User: The target is 11050_t:CDS:1, from Mucoromycota: MEGLKAVTVTDRDGVILIKSVSNDVSQRVLEPALSTTFAVISDQASKLGLKKNKSIVSLFGIFQIVQFNHTPLITTLVADSDSNTGVLLDLGDELKEITDIISSALSDRQVI

The starting antibody Fv, numbered sequentially along each chain, is: VH: DVQLQESGPSLVKPSQTLSLTCSVTGDSIETRTSSWIRKFPGNRLEYMGFVLADIISYYNPSLKSRISITRDTSKNQYYLDLNSVTTEDTATYYCANRPLHYWGQGTLVTVSA VL: DIVLTQSPATLSVTPGNSVSLSCRASQSISNKLHWYQQKSHESPRLLIKYASTLMSGIPSRFSGSGSGTDFTLSINSVETEDFGMYFCQQSYTFPLTFGGGTKLEIK

In silico complex, binder last:
Amino acid sequence: MEGLKAVTVTDRDGVILIKSVSNDVSQRVLEPALSTTFAVISDQASKLGLKKNKSIVSLFGIFQIVQFNHTPLITTLVADSDSNTGVLLDLGDELKEITDIISSALSDRQVI
Amino acid sequence: DVQLQESGPSLVKPSQTLSLTCSVTGDSIETRTSSWIRKFPGNRLEYMGFVLADIISYYNPSLKSRISITRDTSKNQYYLDLNSVTTEDTATYYCANRPLHYWGQGTLVTVSA
Amino acid sequence: DIVLTQSPATLSVTPGNSVSLSCRASQSISNKLHWYQQKSHESPRLLIKYASTLMSGIPSRFSGSGSGTDFTLSINSVETEDFGMYFCQQSYTFPLTFGGGTKLEIK
């Protein structure tokens, strides 16, 4: 997929369960802070009276970060800033089915 | 209306590579899980694997390093390559997406000398 | 791998009667069990997702129940177009696995 640089699936503490990271992006995308920051922001956004926050899009100078509340997991997409955000959101919906299977495996202590 | 159709040879010799194509209409494969499944004689189904976004993939350990699933989004097609086939790989092969929501009608592949 | 055992292997029924098809998992799979119909020379059709969620366009005479290890597909007042193969599939863990199927045929 053009412009997509990294995909991670973590728990709320940032422990990585799945990663796919291209060679031309910083290993800082793997740091727990990315997921723990989302967890805090998503919890605060959920207090707006609009029900549980589902995702957050963060736009930076050279990247955009799209994160999903795939409870109990967090899915993070890192892409070029000019990537199509709508396509990234659609990818997150498809990834939800995969993260659901992975979260079941963690409950049974299975390794994917 | 999403439609998937398998194509490729119906006969493959042992030790060769089985190569199949899935052509998809009615939806883009770009953001969809693209899967392959096979049904053996006797109706046993086996999930073979998927690819998503070119960088996320899963292959059934029963197939180990023999399987490769790739795609060409410009043609809205994805592909199965199964290396080093034996007669035990004789099956009807299905493509499916999301990952098992929509299926093709299947194509029988026979592995025989 | 999670084994799904379907019973009976063949079920003969007169149209208008109701039937139940069984799928049992080798371990708990929560509600992560899905039901498909496949008629001869056709693509499999998803009937029920997550044990009990009826898919759009599927007649209401189909229903699903169960959780954990025991799951049931029920067809109230079987119609002639319902004959064919039915199989269950789990999405609890990889690899995704399928039951051996139940053939529903006219009595």

Advisor: Every structure and binding outcome here is computed rather than measured.

User: How does binding shift with tyrosine in place of both heavy-chain Ala53 and light-chain Ser28? The alanine rests on target Met1 and Leu91; the serine has no lasting contact.

Advisor: It is predicted to shift downward. Heavy-chain Tyr53 adds target Leu4, but neighbouring Asp54 loses its hydrogen bond to target Met1, suggesting crowding. Light-chain Tyr28 finds no partner. Neither change is tested alone.

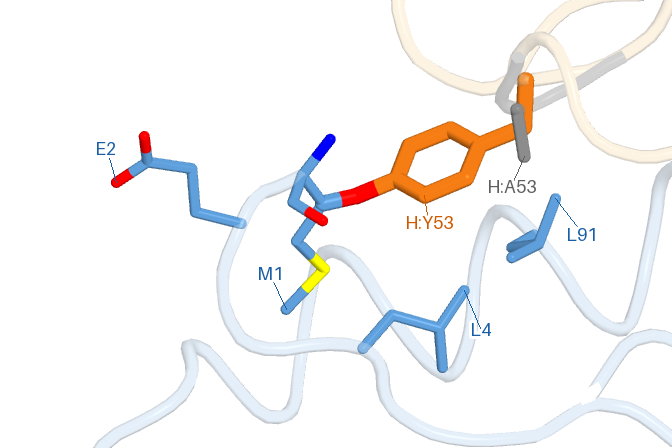
Tyrosine in place of heavy-chain Ala53 near target Met1, Leu4 and Leu91, with old side chains gray, new ones orange and target residues blue. In every panel, a dashed line is a polar contact in that particular model; the text follows the consensus of the predictions, so the two can differ.

User: Would glutamate in place of heavy-chain Phe50, which lies against target Ile98, improve on the baseline?

Advisor: No, it is a predicted setback. Glutamate only grazes Ile98, and a charge probably suits this nonpolar spot poorly, even though heavy-chain Arg32 gains a salt bridge to target Glu94.

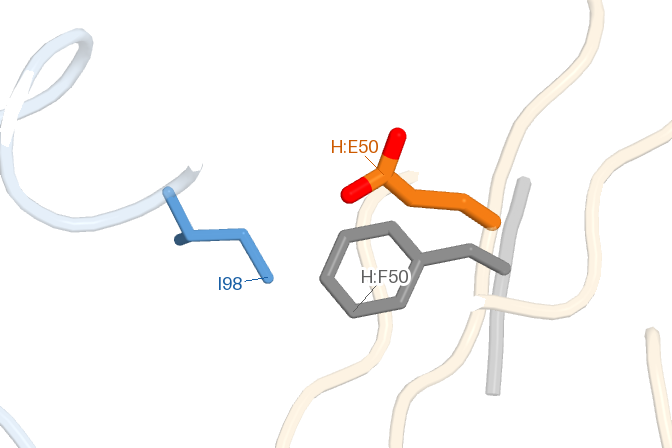
Glutamate in place of heavy-chain Phe50, beside target Ile98.

User: How does phenylalanine in place of heavy-chain Pro99 compare? The proline just brushes target Glu94 and Glu97.

Advisor: It outperforms the baseline in predicted affinity and replaces it. The ring settles against target Glu97 and Ile101, probably covering surface that proline leaves open.

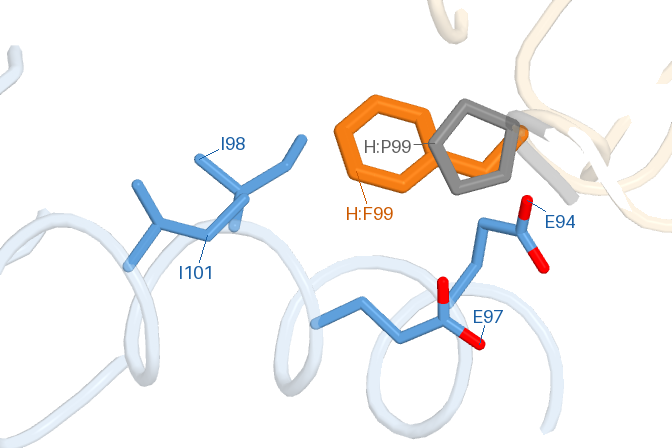
Phenylalanine in place of heavy-chain Pro99, with target Glu94, Glu97, Ile98 and Ile101.

User: Classify arginine in place of light-chain Lys49, a framework residue with no stable target contact.

Advisor: Neutral, as modelled, so lysine stays. Arginine forms a salt bridge with target Glu97, but the cost of shedding water may cancel the gain.

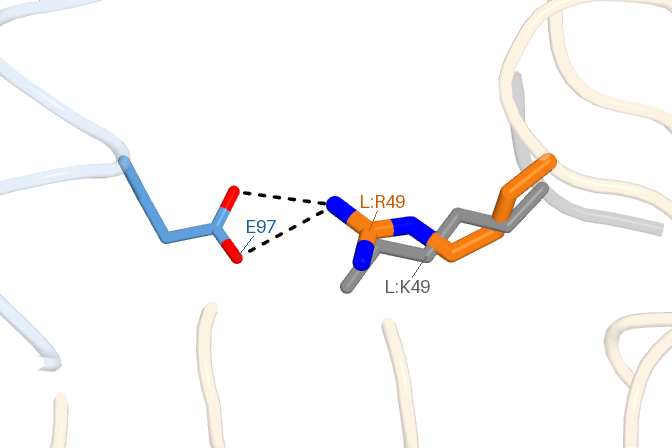
Arginine in place of light-chain Lys49, beside target Glu97.

User: Does serine in place of heavy-chain Ile55 reduce binding? The isoleucine contacts target Leu4, Val7 and Ser20, and its backbone hydrogen-bonds to Ser20.

Advisor: Yes, predicted binding falls sharply. Serine hydrogen-bonds to Ser20 and the target's Lys19 backbone, but the binder shifts, and heavy-chain Thr31 and Leu52 leave target Leu91. Isoleucine's nonpolar bulk probably anchors this loop.

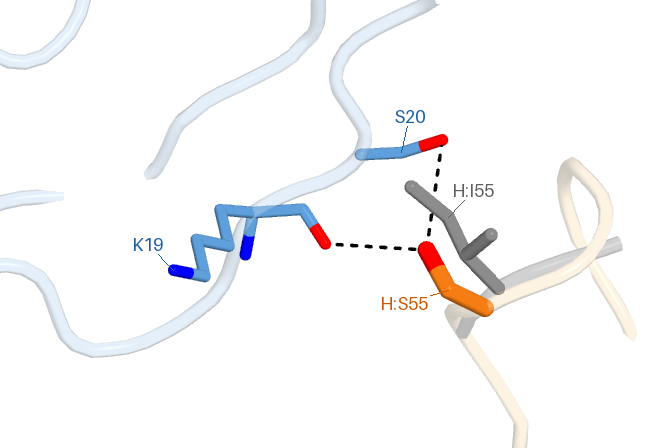
Serine in place of heavy-chain Ile55 near target Lys19 and Ser20, with the old binder laid onto the new pose.

User: Suppose the heavy chain takes lysine in place of Arg32 and leucine in place of Phe99. Arg32 skims target Glu94, while Phe99 meets target Glu97 and Ile101. What happens?

Advisor: Predicted binding improves, and this design becomes the baseline. Lysine lies against Glu94, leucine makes only light contacts, and light-chain Tyr92 gains a hydrogen bond to target Asp108. The pair may seat the binder better, but the credit cannot be divided.

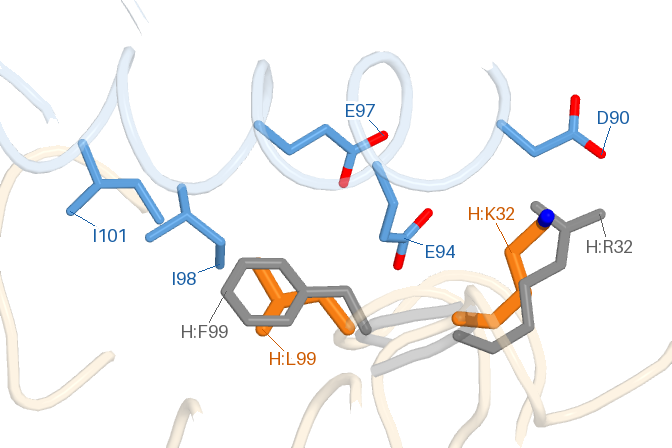
Lysine and leucine in place of heavy-chain Arg32 and Phe99, with target Glu94, Glu97 and Ile101.

User: How does binding shift with glycine in place of light-chain Tyr92 and isoleucine in place of light-chain Thr93? Tyr92 hydrogen-bonds to target Ser104, Ser107 and Asp108; Thr93 grazes target Ile101 and Ala105.

Advisor: It hardly shifts in the prediction, and the baseline stays. Glycine's backbone bonds to Ser104, and isoleucine rests on Ala105. That contact may offset the loss, or tyrosine's bonds may contribute little.

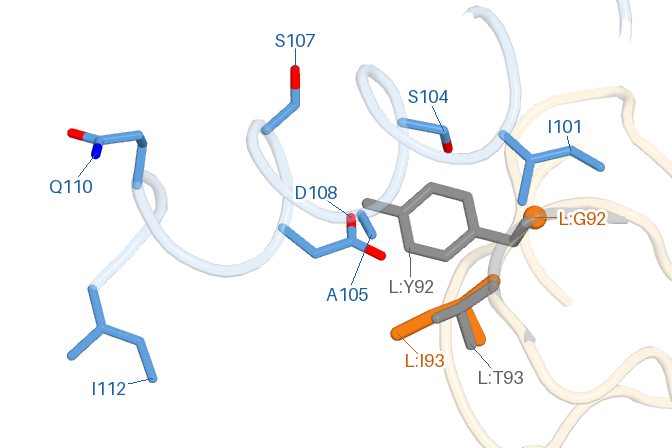
Glycine and isoleucine in place of light-chain Tyr92 and Thr93, with target Ser104, Ala105, Ser107 and Asp108.

User: Would aspartate in place of heavy-chain Ile55 be an improvement? In this baseline, isoleucine touches target Leu4 and Ser20, with a backbone hydrogen bond to the latter.

Advisor: No, a setback is predicted. Aspartate hydrogen-bonds to Ser20 but loses Leu4, and heavy-chain Ile56 leaves target Leu95. As with serine, polar bonding seems a poor substitute for nonpolar contact.

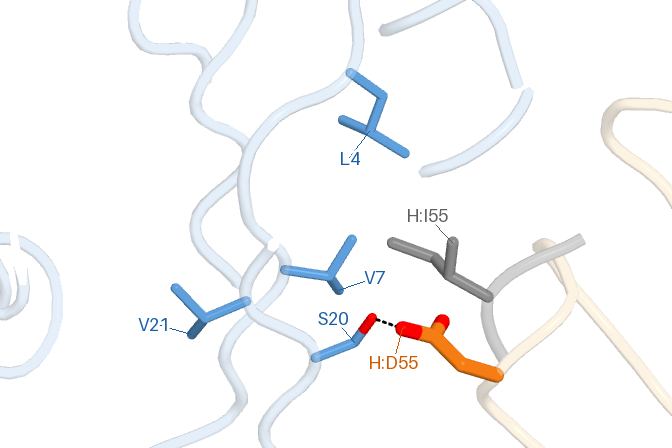
Aspartate in place of heavy-chain Ile55, with target Leu4, Val7 and Ser20.

User: How does a design with glycine in place of heavy-chain Thr31 and threonine in place of light-chain Ser28 compare? Thr31 sits against target Val87, Asp90 and Leu91; Ser28 holds no steady contact.

Advisor: It falls far short of the baseline in predicted affinity. Glycine only brushes target Leu91 and Glu94, and the new threonine grazes target Asp108. Losing Thr31's side chain is the likelier cause, though it is not isolated.

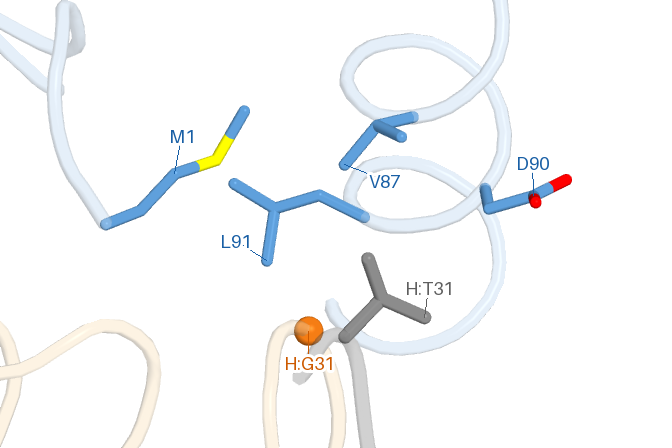
Glycine in place of heavy-chain Thr31, with target Val87, Asp90 and Leu91.

User: Classify glycine in place of heavy-chain Glu30 together with aspartate in place of light-chain Ser91. Glu30 skims target Met1 and Val87; Ser91 contacts target Ile101.

Advisor: Affinity-reducing, by prediction. Glycine has no lasting contact. Aspartate still meets Ile101 but brings negative charge near target Glu97. Repulsion is plausible, although the glycine may also contribute.

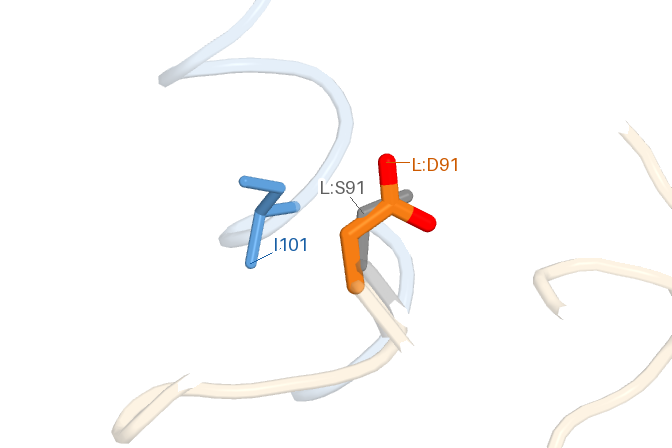
Aspartate in place of light-chain Ser91, beside target Ile101.

User: Do valine in place of heavy-chain Thr31 and phenylalanine in place of heavy-chain Ile56 reduce binding? Thr31 touches target Val87, Asp90 and Leu91, and Ile56 touches target Val7 and Leu95.

Advisor: No, predicted binding holds, and the baseline is kept. Valine preserves threonine's contacts, suggesting shape matters more than the hydroxyl. Phenylalanine adds target Ile18, while heavy-chain Ala53 and Asp54 lose target Met1, perhaps an even trade.

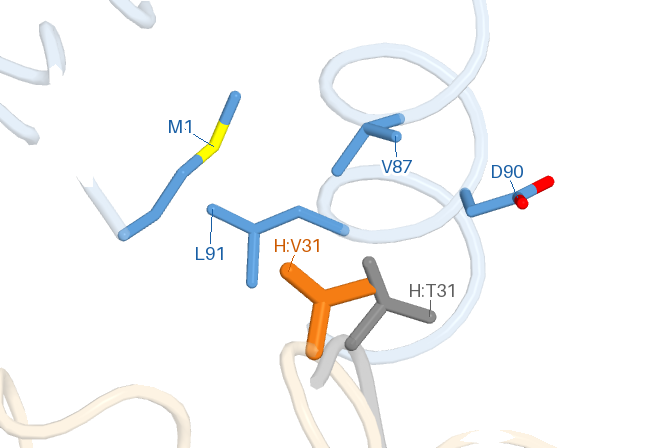
Valine in place of heavy-chain Thr31, with target Met1, Val87, Asp90 and Leu91.

User: Suppose arginine stands in place of light-chain Tyr92, which hydrogen-bonds to target Ser104, Ser107 and Asp108. What happens?

Advisor: Little change is expected, so tyrosine stays. Arginine touches Ser104, bonds to Ser107 and forms a salt bridge with Asp108. Given the glycine design too, this position appears tolerant.

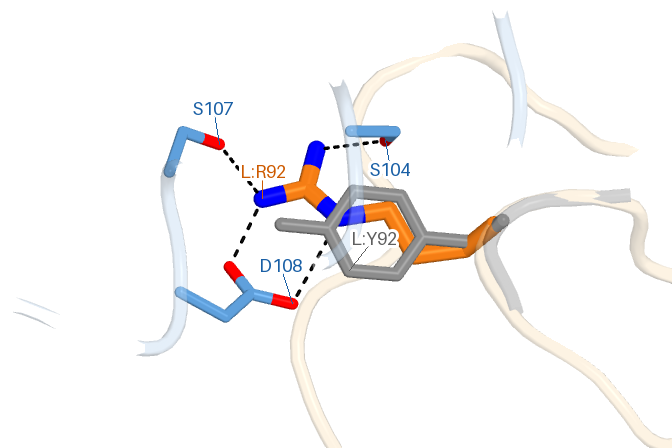
Arginine in place of light-chain Tyr92, with target Ser104, Ser107 and Asp108.

User: How does binding shift with serine in place of heavy-chain Arg98, which grazes target Glu94 and Glu97?

Advisor: No real shift is predicted, and the baseline stands. Serine only brushes Glu94. Arginine forms no salt bridge here, so there is probably little to lose.

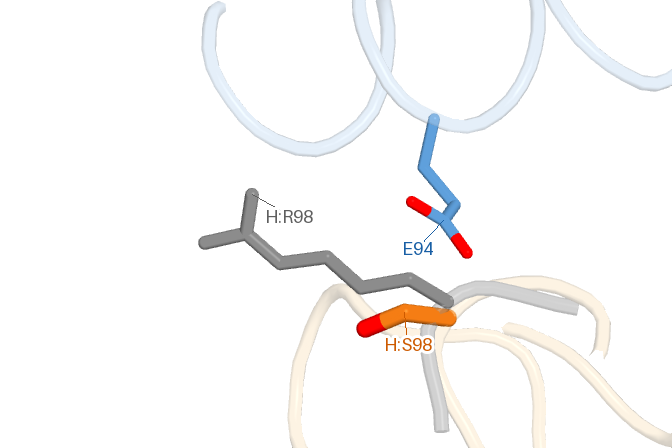
Serine in place of heavy-chain Arg98, beside target Glu94.

User: Would leucine in place of heavy-chain Ile56, which rests on target Val7 and Leu95, improve the baseline?

Advisor: No, it is a lateral change in the prediction and is not kept. Leucine lightly touches target Ile18, Leu95 and Ile98. Like the phenylalanine design, it suggests this patch accepts various nonpolar shapes.

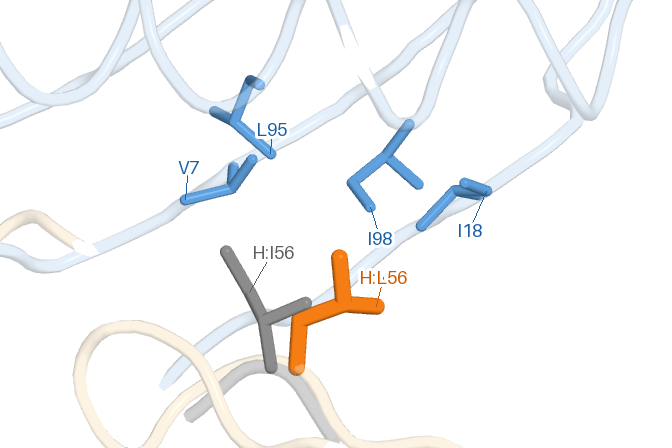
Leucine in place of heavy-chain Ile56, with target Val7, Ile18, Leu95 and Ile98.

User: How does a design with alanine in place of light-chain Phe94 and threonine in place of light-chain Leu96 compare? Phe94 lies against target Ile101, which Leu96 skims.

Advisor: Its predicted affinity falls short of the baseline. Alanine meets target Ala105 and bonds to target Ser104 through its backbone, threonine grazes Ile101, and contacts rearrange on both chains. Together the changes probably leave Ile101 poorly covered.

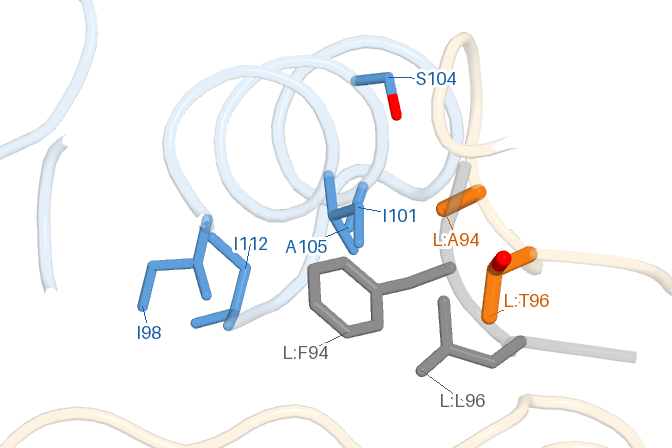
Alanine and threonine in place of light-chain Phe94 and Leu96, with target Ile101, Ser104 and Ala105.

User: Classify arginine in place of heavy-chain Thr33 together with leucine in place of light-chain Ser91. Thr33 hydrogen-bonds to target Glu94 through backbone and side chain; Ser91 contacts target Ile101.

Advisor: Strongly affinity-reducing, as computed. Arginine keeps the backbone bond and forms salt bridges with target Glu94 and Glu97, but leucine only brushes Ile101, and the heavy chain loses contacts with target Met1 and Asp90. Either larger side chain could be displacing the binder.

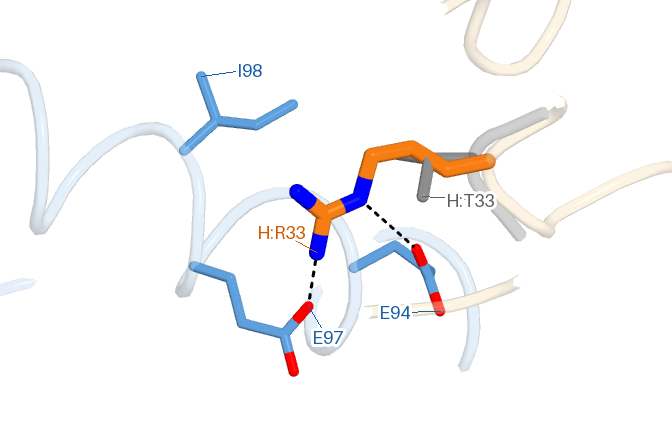
Arginine in place of heavy-chain Thr33, with target Glu94, Glu97 and Ile98.

User: Which design is best overall?

Advisor: The one with lysine in place of heavy-chain Arg32 and leucine in place of heavy-chain Pro99. It is predicted to bind better than the start, with moderate confidence in the modelled interface.

Its sequence is: VH: DVQLQESGPSLVKPSQTLSLTCSVTGDSIETKTSSWIRKFPGNRLEYMGFVLADIISYYNPSLKSRISITRDTSKNQYYLDLNSVTTEDTATYYCANRLLHYWGQGTLVTVSA VL: DIVLTQSPATLSVTPGNSVSLSCRASQSISNKLHWYQQKSHESPRLLIKYASTLMSGIPSRFSGSGSGTDFTLSINSVETEDFGMYFCQQSYTFPLTFGGGTKLEIK

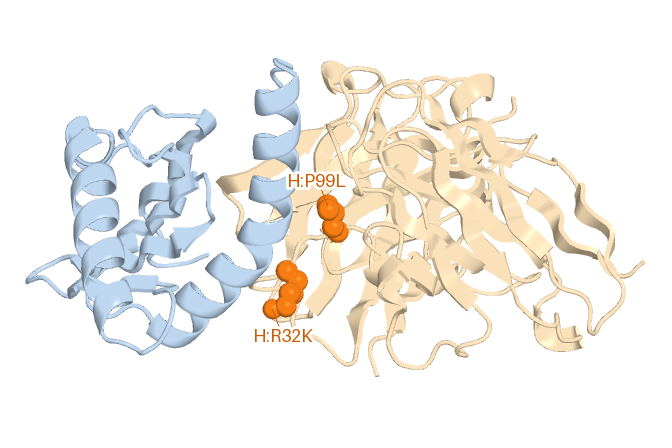
The final complex, with the target pale blue, the binder pale orange and side chains that differ from the start as orange spheres.

User: What does this target want from a binder?

Advisor: The predictions favor nonpolar cover for the target's helical Leu91, Leu95, Ile98 and Ile101, and for nearby Leu4 and Val7. On the heavy chain, that means isoleucine at 55, phenylalanine at 50, leucine at 52, a nonpolar side chain at 56 and leucine or phenylalanine at 99. On the light chain, it probably means keeping Phe94 and Leu96.

Designs with paired changes suggest threonine or valine at heavy-chain 31, Lys32 and Thr33 against target Glu94, and small residues at heavy-chain 53 and light-chain 91. Light-chain 92 and heavy-chain 98 look permissive.

The predictions argue against polar residues at heavy-chain 55, negative charge at heavy-chain 50 and probably acid near target Glu97. Chasing salt bridges also looks unrewarding: no design that adds one improves predicted binding.